# Shaping a minibinder against a Caenorhabditis brenneri BTB domain protein

A lone tyrosine, aromatic but tipped with a hydroxyl, stands out in a mostly helical site on our target, a BTB domain-containing protein from Caenorhabditis brenneri. Facing it is a three-helix minibinder of 66 residues. Every complex here is modelled, and every outcome is computed rather than measured.

Target sequence: MFDFIERDGRSFFGHKQIVKLQSKMISDKDWIRVPKSITVEELCVFLQVTHGVRLQLTAKELKRTIEIASRFGFINTVRYCEQQLIKKDEQSKLKLTRKIKLAVKFKLERYLNHLIKQIKSPERLMRILKRLKIEKLSSESMKTFVGKYLELIDI

Starting binder: MKKIFKLFEKLPGKEAFKILLKAADDADKFIKKLRKTGKKASPPDKLKKVKEFIIKKLEKELKKIK

The two are predicted to dock like this:
């Protein structure tokens, strides 16, 4: 049993083997204190996804679960949520720039590659790139953007 | 054009990205000057001139790395 201790001292339980196999940040401890910024509802969604419960999540819930999973180092949970974002992208009401900022922030490489296919002009790509912070971009993301821009001007 | 792409692949991502942003920013300034002088080209010709300008700027910046 692995304990997630929320701000009021209540414990939410995960399977020790699942938690320790999925998180690179969790060491020999059998508990972790959950930051106050994570609500009980958000923690429950995160734990269900991490343990293989296939919830129907909105784009907002997927974004929040990615934030929580990234904080705790649950790489497989991040990858699962990324796949769901790609599958449900046509249903999302979020603007493309906001989706790209999310993909860059959490290094969602597959989601980023999916999103840039929607960019049909070099001018639009440049407007998006100027709104990004270069210090937050990975080398892989930078090369992805350069490649897309060169593709758009060479056609 | 594929030669430029291969050169960018060999660069560190940060350097390639900086060169891209510089060339694109210079192209934006070029377009603004064309609009202020009242010079007009057909939409296809305008797009072609912008692409040629961007390509020249990318080549210039790549030579500076050497």

Residues numbered up to 66 are the binder's; those above 120 are the target's. Each round alters the current lead, the best design so far.

## Round 1

L11Y/F17L changes a loop leucine that grazes Lys143 and a helix 2 phenylalanine nestled among Leu129, Ile134, Leu137, Met142, Phe145 and Val146. Is the variant predicted to bind more or less avidly than the starting design?

Result: Less avidly. No reliable pose emerges. Leucine may underfill this hydrophobic pocket, but Tyr11 could also be responsible.

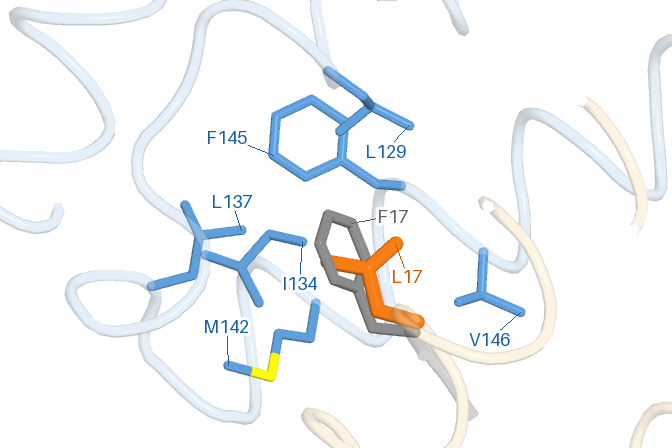
F17L beside Leu129, Ile134, Leu137, Met142, Phe145 and Val146, with the old side chain gray, the new one orange and target residues blue. The close-ups each come from a single predicted structure, whose polar contacts are dashed; the description keeps to bonds found in a majority of the models.

## Round 2

In F5R/L20V/L21M, helix 1 gives up Phe5, which rests on Leu150. On helix 2, Leu20 meets Met126, Val146 and Tyr149, while Leu21 skims Met126 and Leu129. Would this variant be expected to beat the current lead?

Result: Most likely, and by a wide margin; it becomes the lead. Arg5 hydrogen-bonds to the Ile155 backbone, Val20 keeps Val146 and Tyr149, and Met21 settles against Met126 and Leu129. Ile54 also gains Ile153. A polar anchor and better-fitting hydrophobic side chains may both contribute.

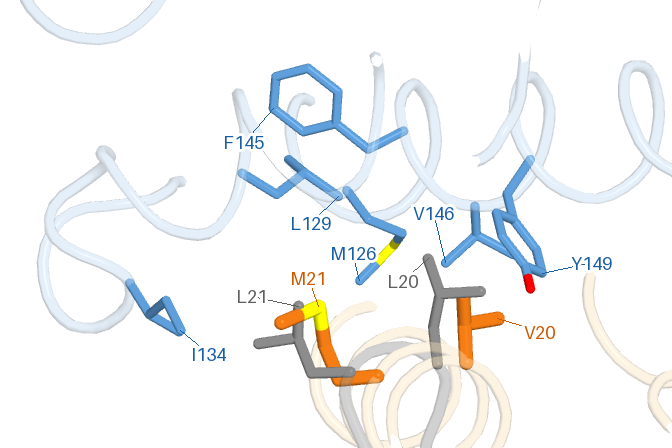
L20V/L21M near Met126, Leu129, Val146 and Tyr149.

## Round 3

L11I/D25Q/I55N replaces Leu11, whose backbone now hydrogen-bonds to Lys143; Asp25, which brushes Lys130; and helix 3's Ile55, which lies against Ile155. True or false: predicted binding loosens.

Result: True. Ile11 loses the hydrogen bond, neutral Gln25 has no lasting partner, and Asn55 sets a polar amide against Ile155. Any of these could be costly.

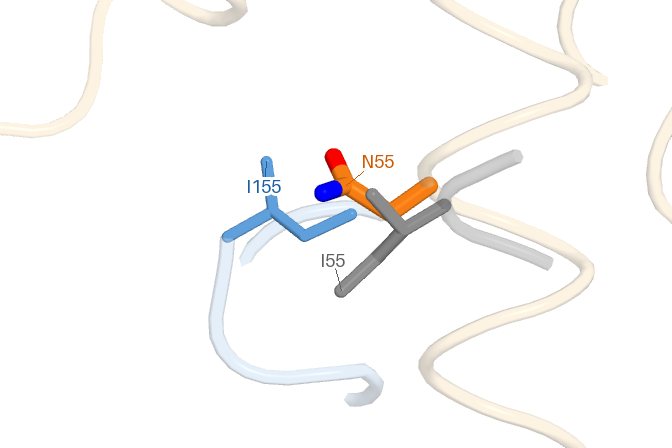
I55N beside Ile155.

## Round 4

Suppose helix 2 carries A24G/K36R. Ala24 sits against Met126 and Tyr149, while Lys36 has no stable target contact. Is the modelled binder poorer?

Result: No, better, and it takes the lead. Gly24 only grazes those residues, Arg36 stays free, and Ile31 gains contact with Glu123. Glycine usually destabilizes helices, but removing a methyl may let this one settle closer.

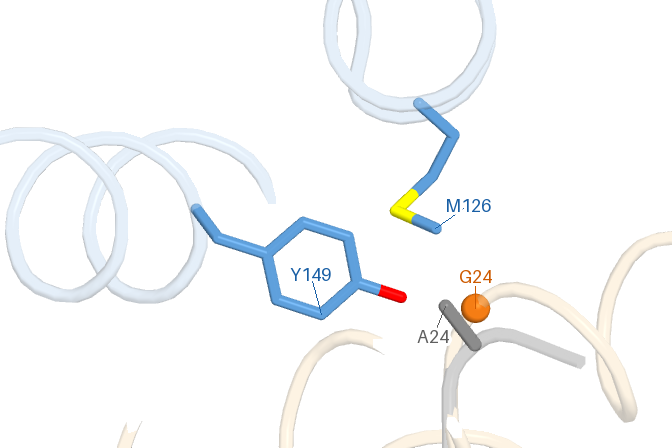
A24G beside Met126 and Tyr149.

## Round 5

G13A/L47K changes Gly13, which opens helix 2 and skims Ser139, Met142 and Lys143, and helix 3's Leu47, which holds nothing on the target. Is predicted binding more or less avid?

Result: More avid, so both substitutions carry forward. Ala13 rests on Ser139 and Lys143, while Lys47 finds no partner. Alanine plausibly fills a small gap and steadies the helix, though Lys47 may help indirectly.

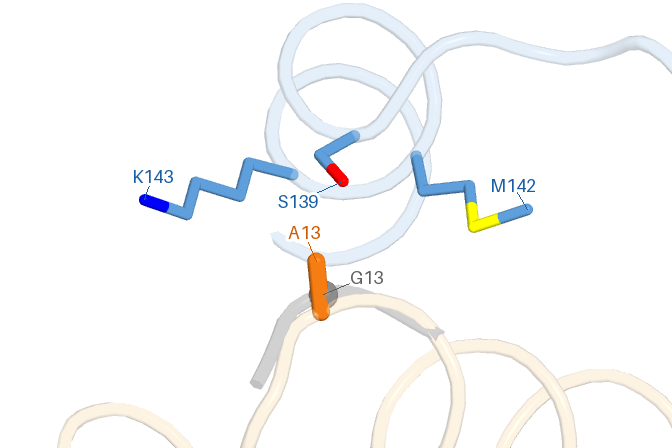
G13A near Ser139, Met142 and Lys143.

## Round 6

F17M/D28E/L58F alters the pocket phenylalanine, helix 2's Asp28, salt-bridged to Lys130, and helix 3's Leu58, lightly touching Leu150, Ile153 and Ile155. Should the model favor it over the current lead?

Result: Probably not; they come out even, and the lead stays. Met17 keeps the pocket except Leu137, Glu28 preserves the bridge, and Phe58 meets Tyr149, Leu150 and Ile155. Flexible methionine seems an adequate filler.

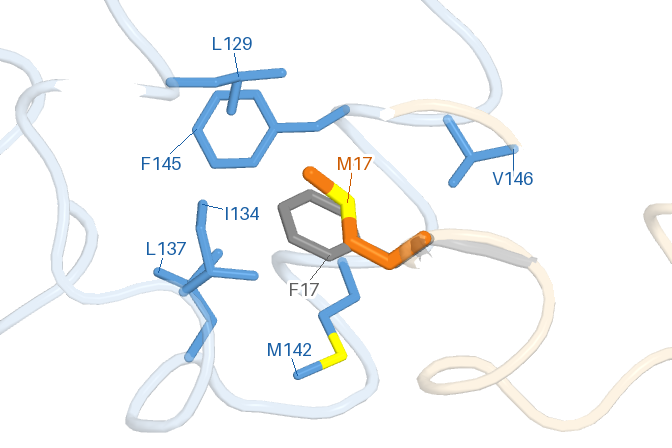
F17M among Leu129, Ile134, Leu137, Met142, Phe145 and Val146.

## Round 7

On helix 1, R5L/F8E replaces Arg5, bonded to the Ile155 backbone, and Phe8, lying across Val146 and Leu150. True or false: the variant is predicted to bind less tightly.

Result: True. Leu5 loses hold of the target, and Glu8 meets Gly147 and Leu150, which Leu7 now also touches. Losing a hydrogen bond and putting charge on a nonpolar patch are both plausible penalties.

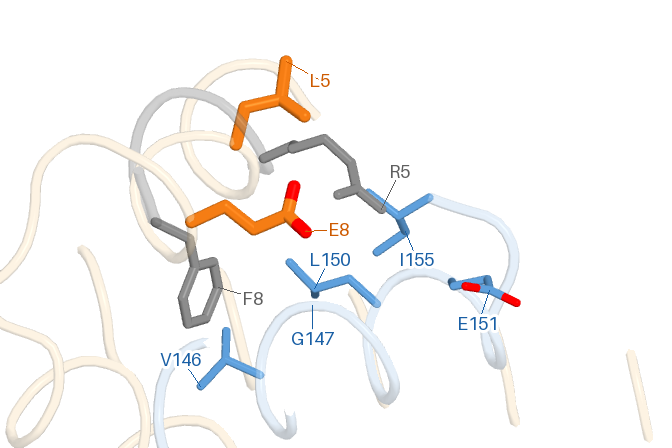
R5L/F8E near Val146, Gly147, Leu150 and Ile155.

## Round 8

Suppose R5H/D28E replaces the partners of the Ile155 backbone and Lys130. Does computed binding suffer?

Result: No, it is about as good. His5 keeps the hydrogen bond and leans on Leu150 and Ile155, while Glu28 keeps the bridge. Hydrogen bonding may matter more at position 5 than arginine itself.

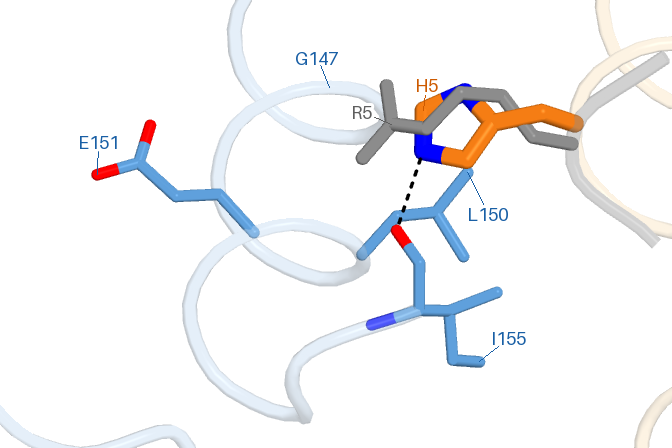
R5H near Leu150 and Ile155.

## Round 9

I4L/K66Q changes helix 1's Ile4, which touches Ile155, and the unengaged terminal Lys66. Is modelled binding more or less avid?

Result: About equally avid. Leu4 still meets Ile155 and Gln66 stays free, though Phe8 slips off Val146. Either hydrophobic isomer apparently serves.

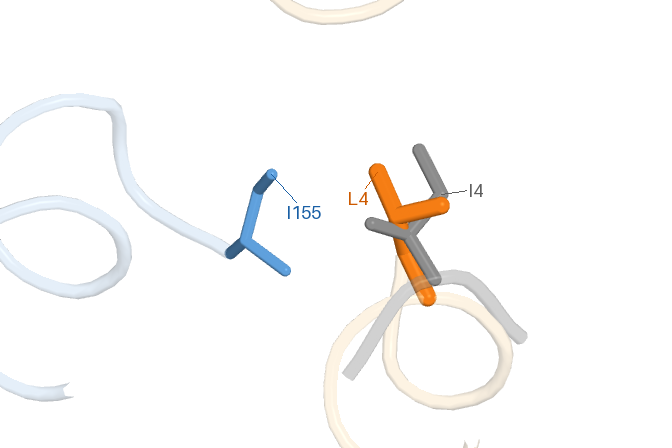
I4L beside Ile155.

## Round 10

On helix 3, K51H/I54M replaces Lys51, salt-bridged to Asp154, and Ile54, set against Tyr149 and Ile153. Would it be expected to overtake the current lead?

Result: Probably not; it falls short. His51 touches Asp154 and hydrogen-bonds to its backbone, Met54 keeps both neighbors, and Asp28 loses its bridge to Lys130. The binder may have shifted, but the substitutions' effects cannot be separated.

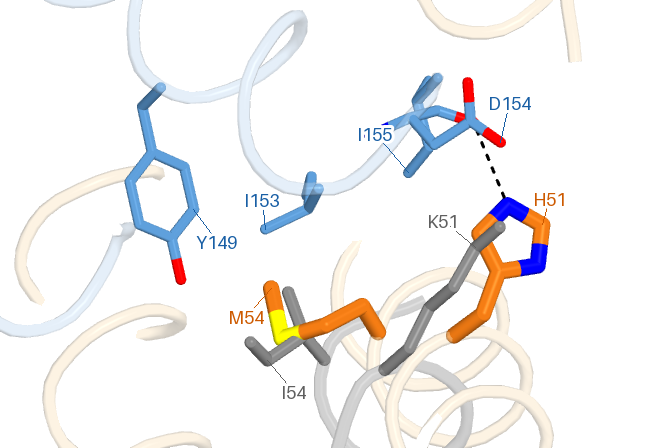
K51H/I54M near Tyr149, Ile153 and Asp154.

## Round 11

K6R/D45L changes residues on helices 1 and 3 that have no steady hold on the target. True or false: predicted binding weakens.

Result: False; it is roughly equal. Neither newcomer engages the target, which probably explains the indifference.

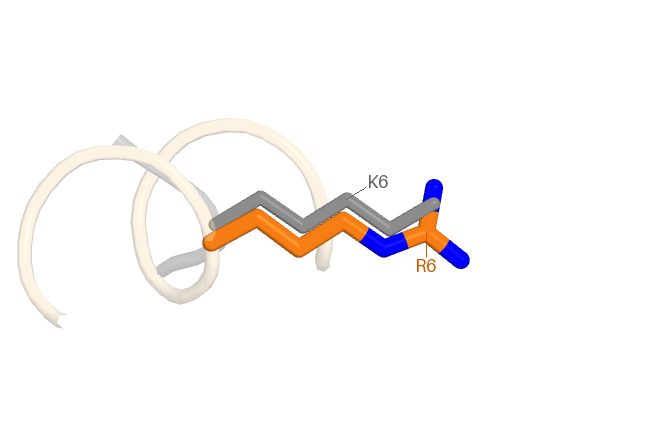
K6R, with no target residue close enough to draw.

## Round 12

Suppose F17M/V50T replaces the pocket phenylalanine and helix 3's Val50, which grazes Glu123. Is the binder predicted to be poorer?

Result: No, about the same. Met17 lets go of Leu137 and Val146, and Thr50 still grazes Glu123. New contacts may compensate: Ala13 with Met142, Met21 with Ile134, and Lys51 with Ile153.

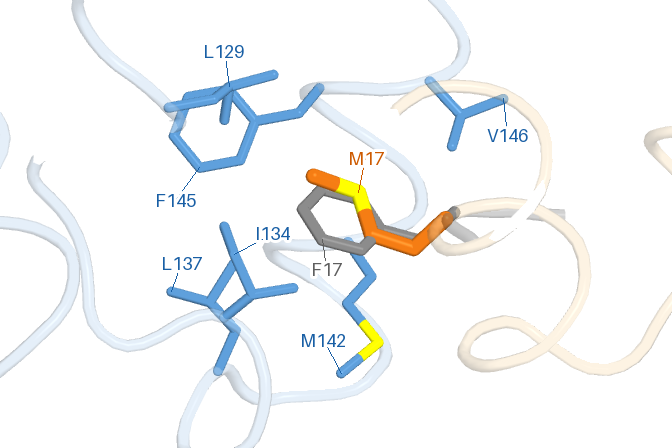
F17M near Leu129, Ile134, Met142 and Phe145.

## Round 13

M1S/E9M/D28E changes the terminal Met1, resting on Ile155; helix 1's unengaged Glu9; and Asp28, paired with Lys130. Is computed binding more or less avid?

Result: About equally avid. Ser1 only brushes Ile155, Met9 skims Val146 and Leu150, and Glu28 holds the bridge. Charge seems to matter more than length at position 28.

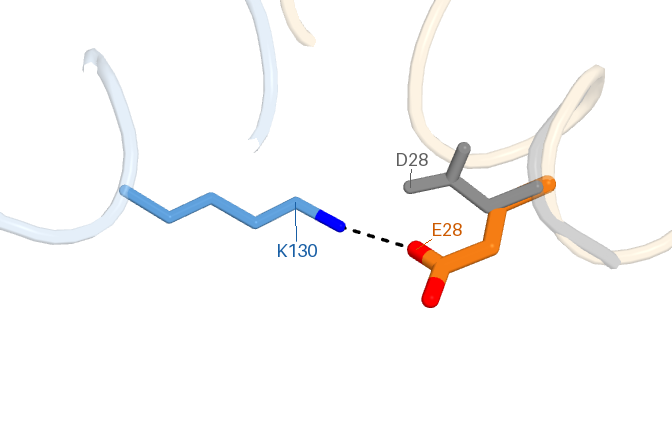
D28E beside Lys130.

## Round 14

M1S/E9M alone again replaces Ile155's neighbor Met1 and the free Glu9. Would it be expected to beat the current lead?

Result: Probably not; they are even. Ser1 grazes Ile155, Met9 grazes Gly147 and Leu150, and Phe8 loses Val146. Comparison with round 13 suggests that D28E itself is neutral.

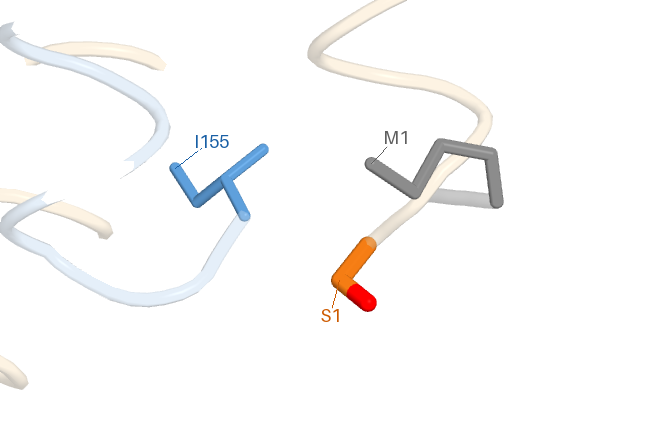
M1S beside Ile155, with the old binder laid onto the new pose.

## Round 15

M1I/K14Y replaces Met1, against Ile155, and helix 2's Lys14, against Met142. True or false: the modelled grip loosens.

Result: False; it is roughly unchanged. Both contacts survive, and Ala13 also reaches Met142. Tyrosine's ring presumably stands in for lysine's hydrocarbon stem.

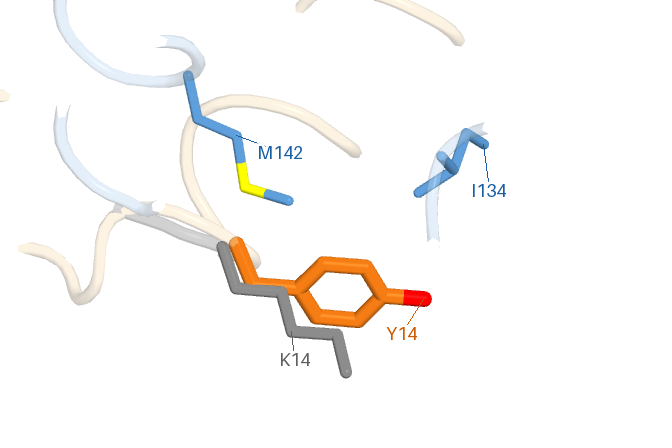
K14Y near Ile134 and Met142.

## Round 16

Suppose A23D/K51F replaces helix 2's Ala23, just touching Tyr149, and Lys51, paired with Asp154. Is the predicted binder poorer?

Result: Yes, far poorer. Asp23 presses on Tyr149 and hydrogen-bonds to it, while Phe51 abandons Asp154 for Pro122. One hydrogen bond may not repay the cost of stripping water from a carboxylate, and a salt bridge is gone too.

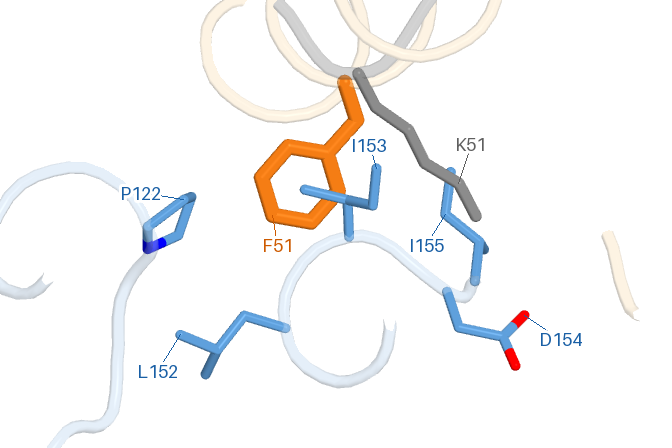
K51F near Pro122, Ile153 and Asp154.

## Round 17

M21V/K51F changes Met21, lying on Met126 and Leu129, and again Asp154's partner Lys51. Is predicted binding more or less avid?

Result: About equally avid. Val21 only brushes Met126, while Phe51 meets Pro122 and Ile153. Hydrophobic contact can apparently replace the bridge, making Asp23 the likelier culprit in round 16.

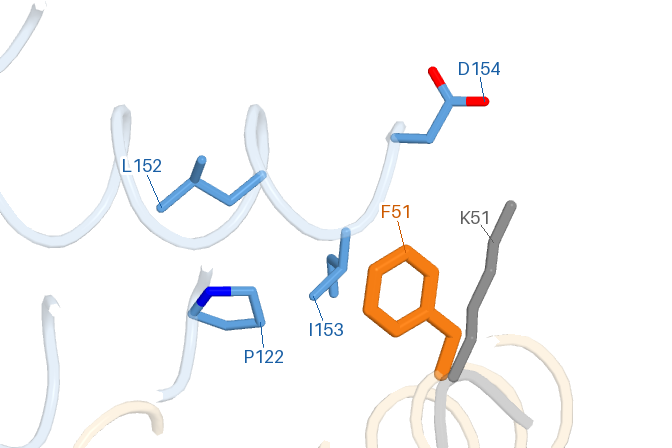
K51F beside Pro122 and Ile153.

## What this target wants

The best design comes from round 5 and carries F5R/G13A/L20V/L21M/A24G/K36R/L47K. It is predicted to bind far better than the start, with a confidently modelled interface.

Final binder: MKKIRKLFEKLPAKEAFKIVMKAGDDADKFIKKLRRTGKKASPPDKKKKVKEFIIKKLEKELKKIK

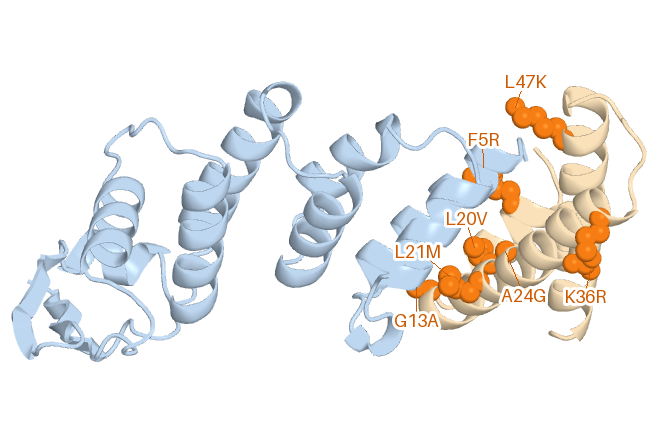
The final complex, with the target pale blue, the binder pale orange and side chains changed from the start as orange spheres.

The predictions favor a hydrophobic center on helix 2: phenylalanine or methionine at position 17 in the pocket around Phe145, with Val20 against Val146 and Tyr149, and Met21 on Met126 and Leu129. Small residues suit the close approaches, alanine at 13 and glycine at 24. On the flanks, Phe8 covers Val146 and Leu150, Ile54 meets Tyr149 and Ile153, and nonpolar residues at 4 and 55 meet Ile155.

Around that center, they favor arginine or histidine at 5 to hydrogen-bond with the Ile155 backbone, and acids at 25 and 28 facing Lys130. Lys51 pairs with Asp154, although phenylalanine can be tolerated there.

They argue against charged or polar side chains on the hydrophobic face, as at 8, 23 and 55, and counsel caution with leucine at 17 or changes to Leu11. Each of these warnings comes from combined substitutions, so individual blame remains an inference.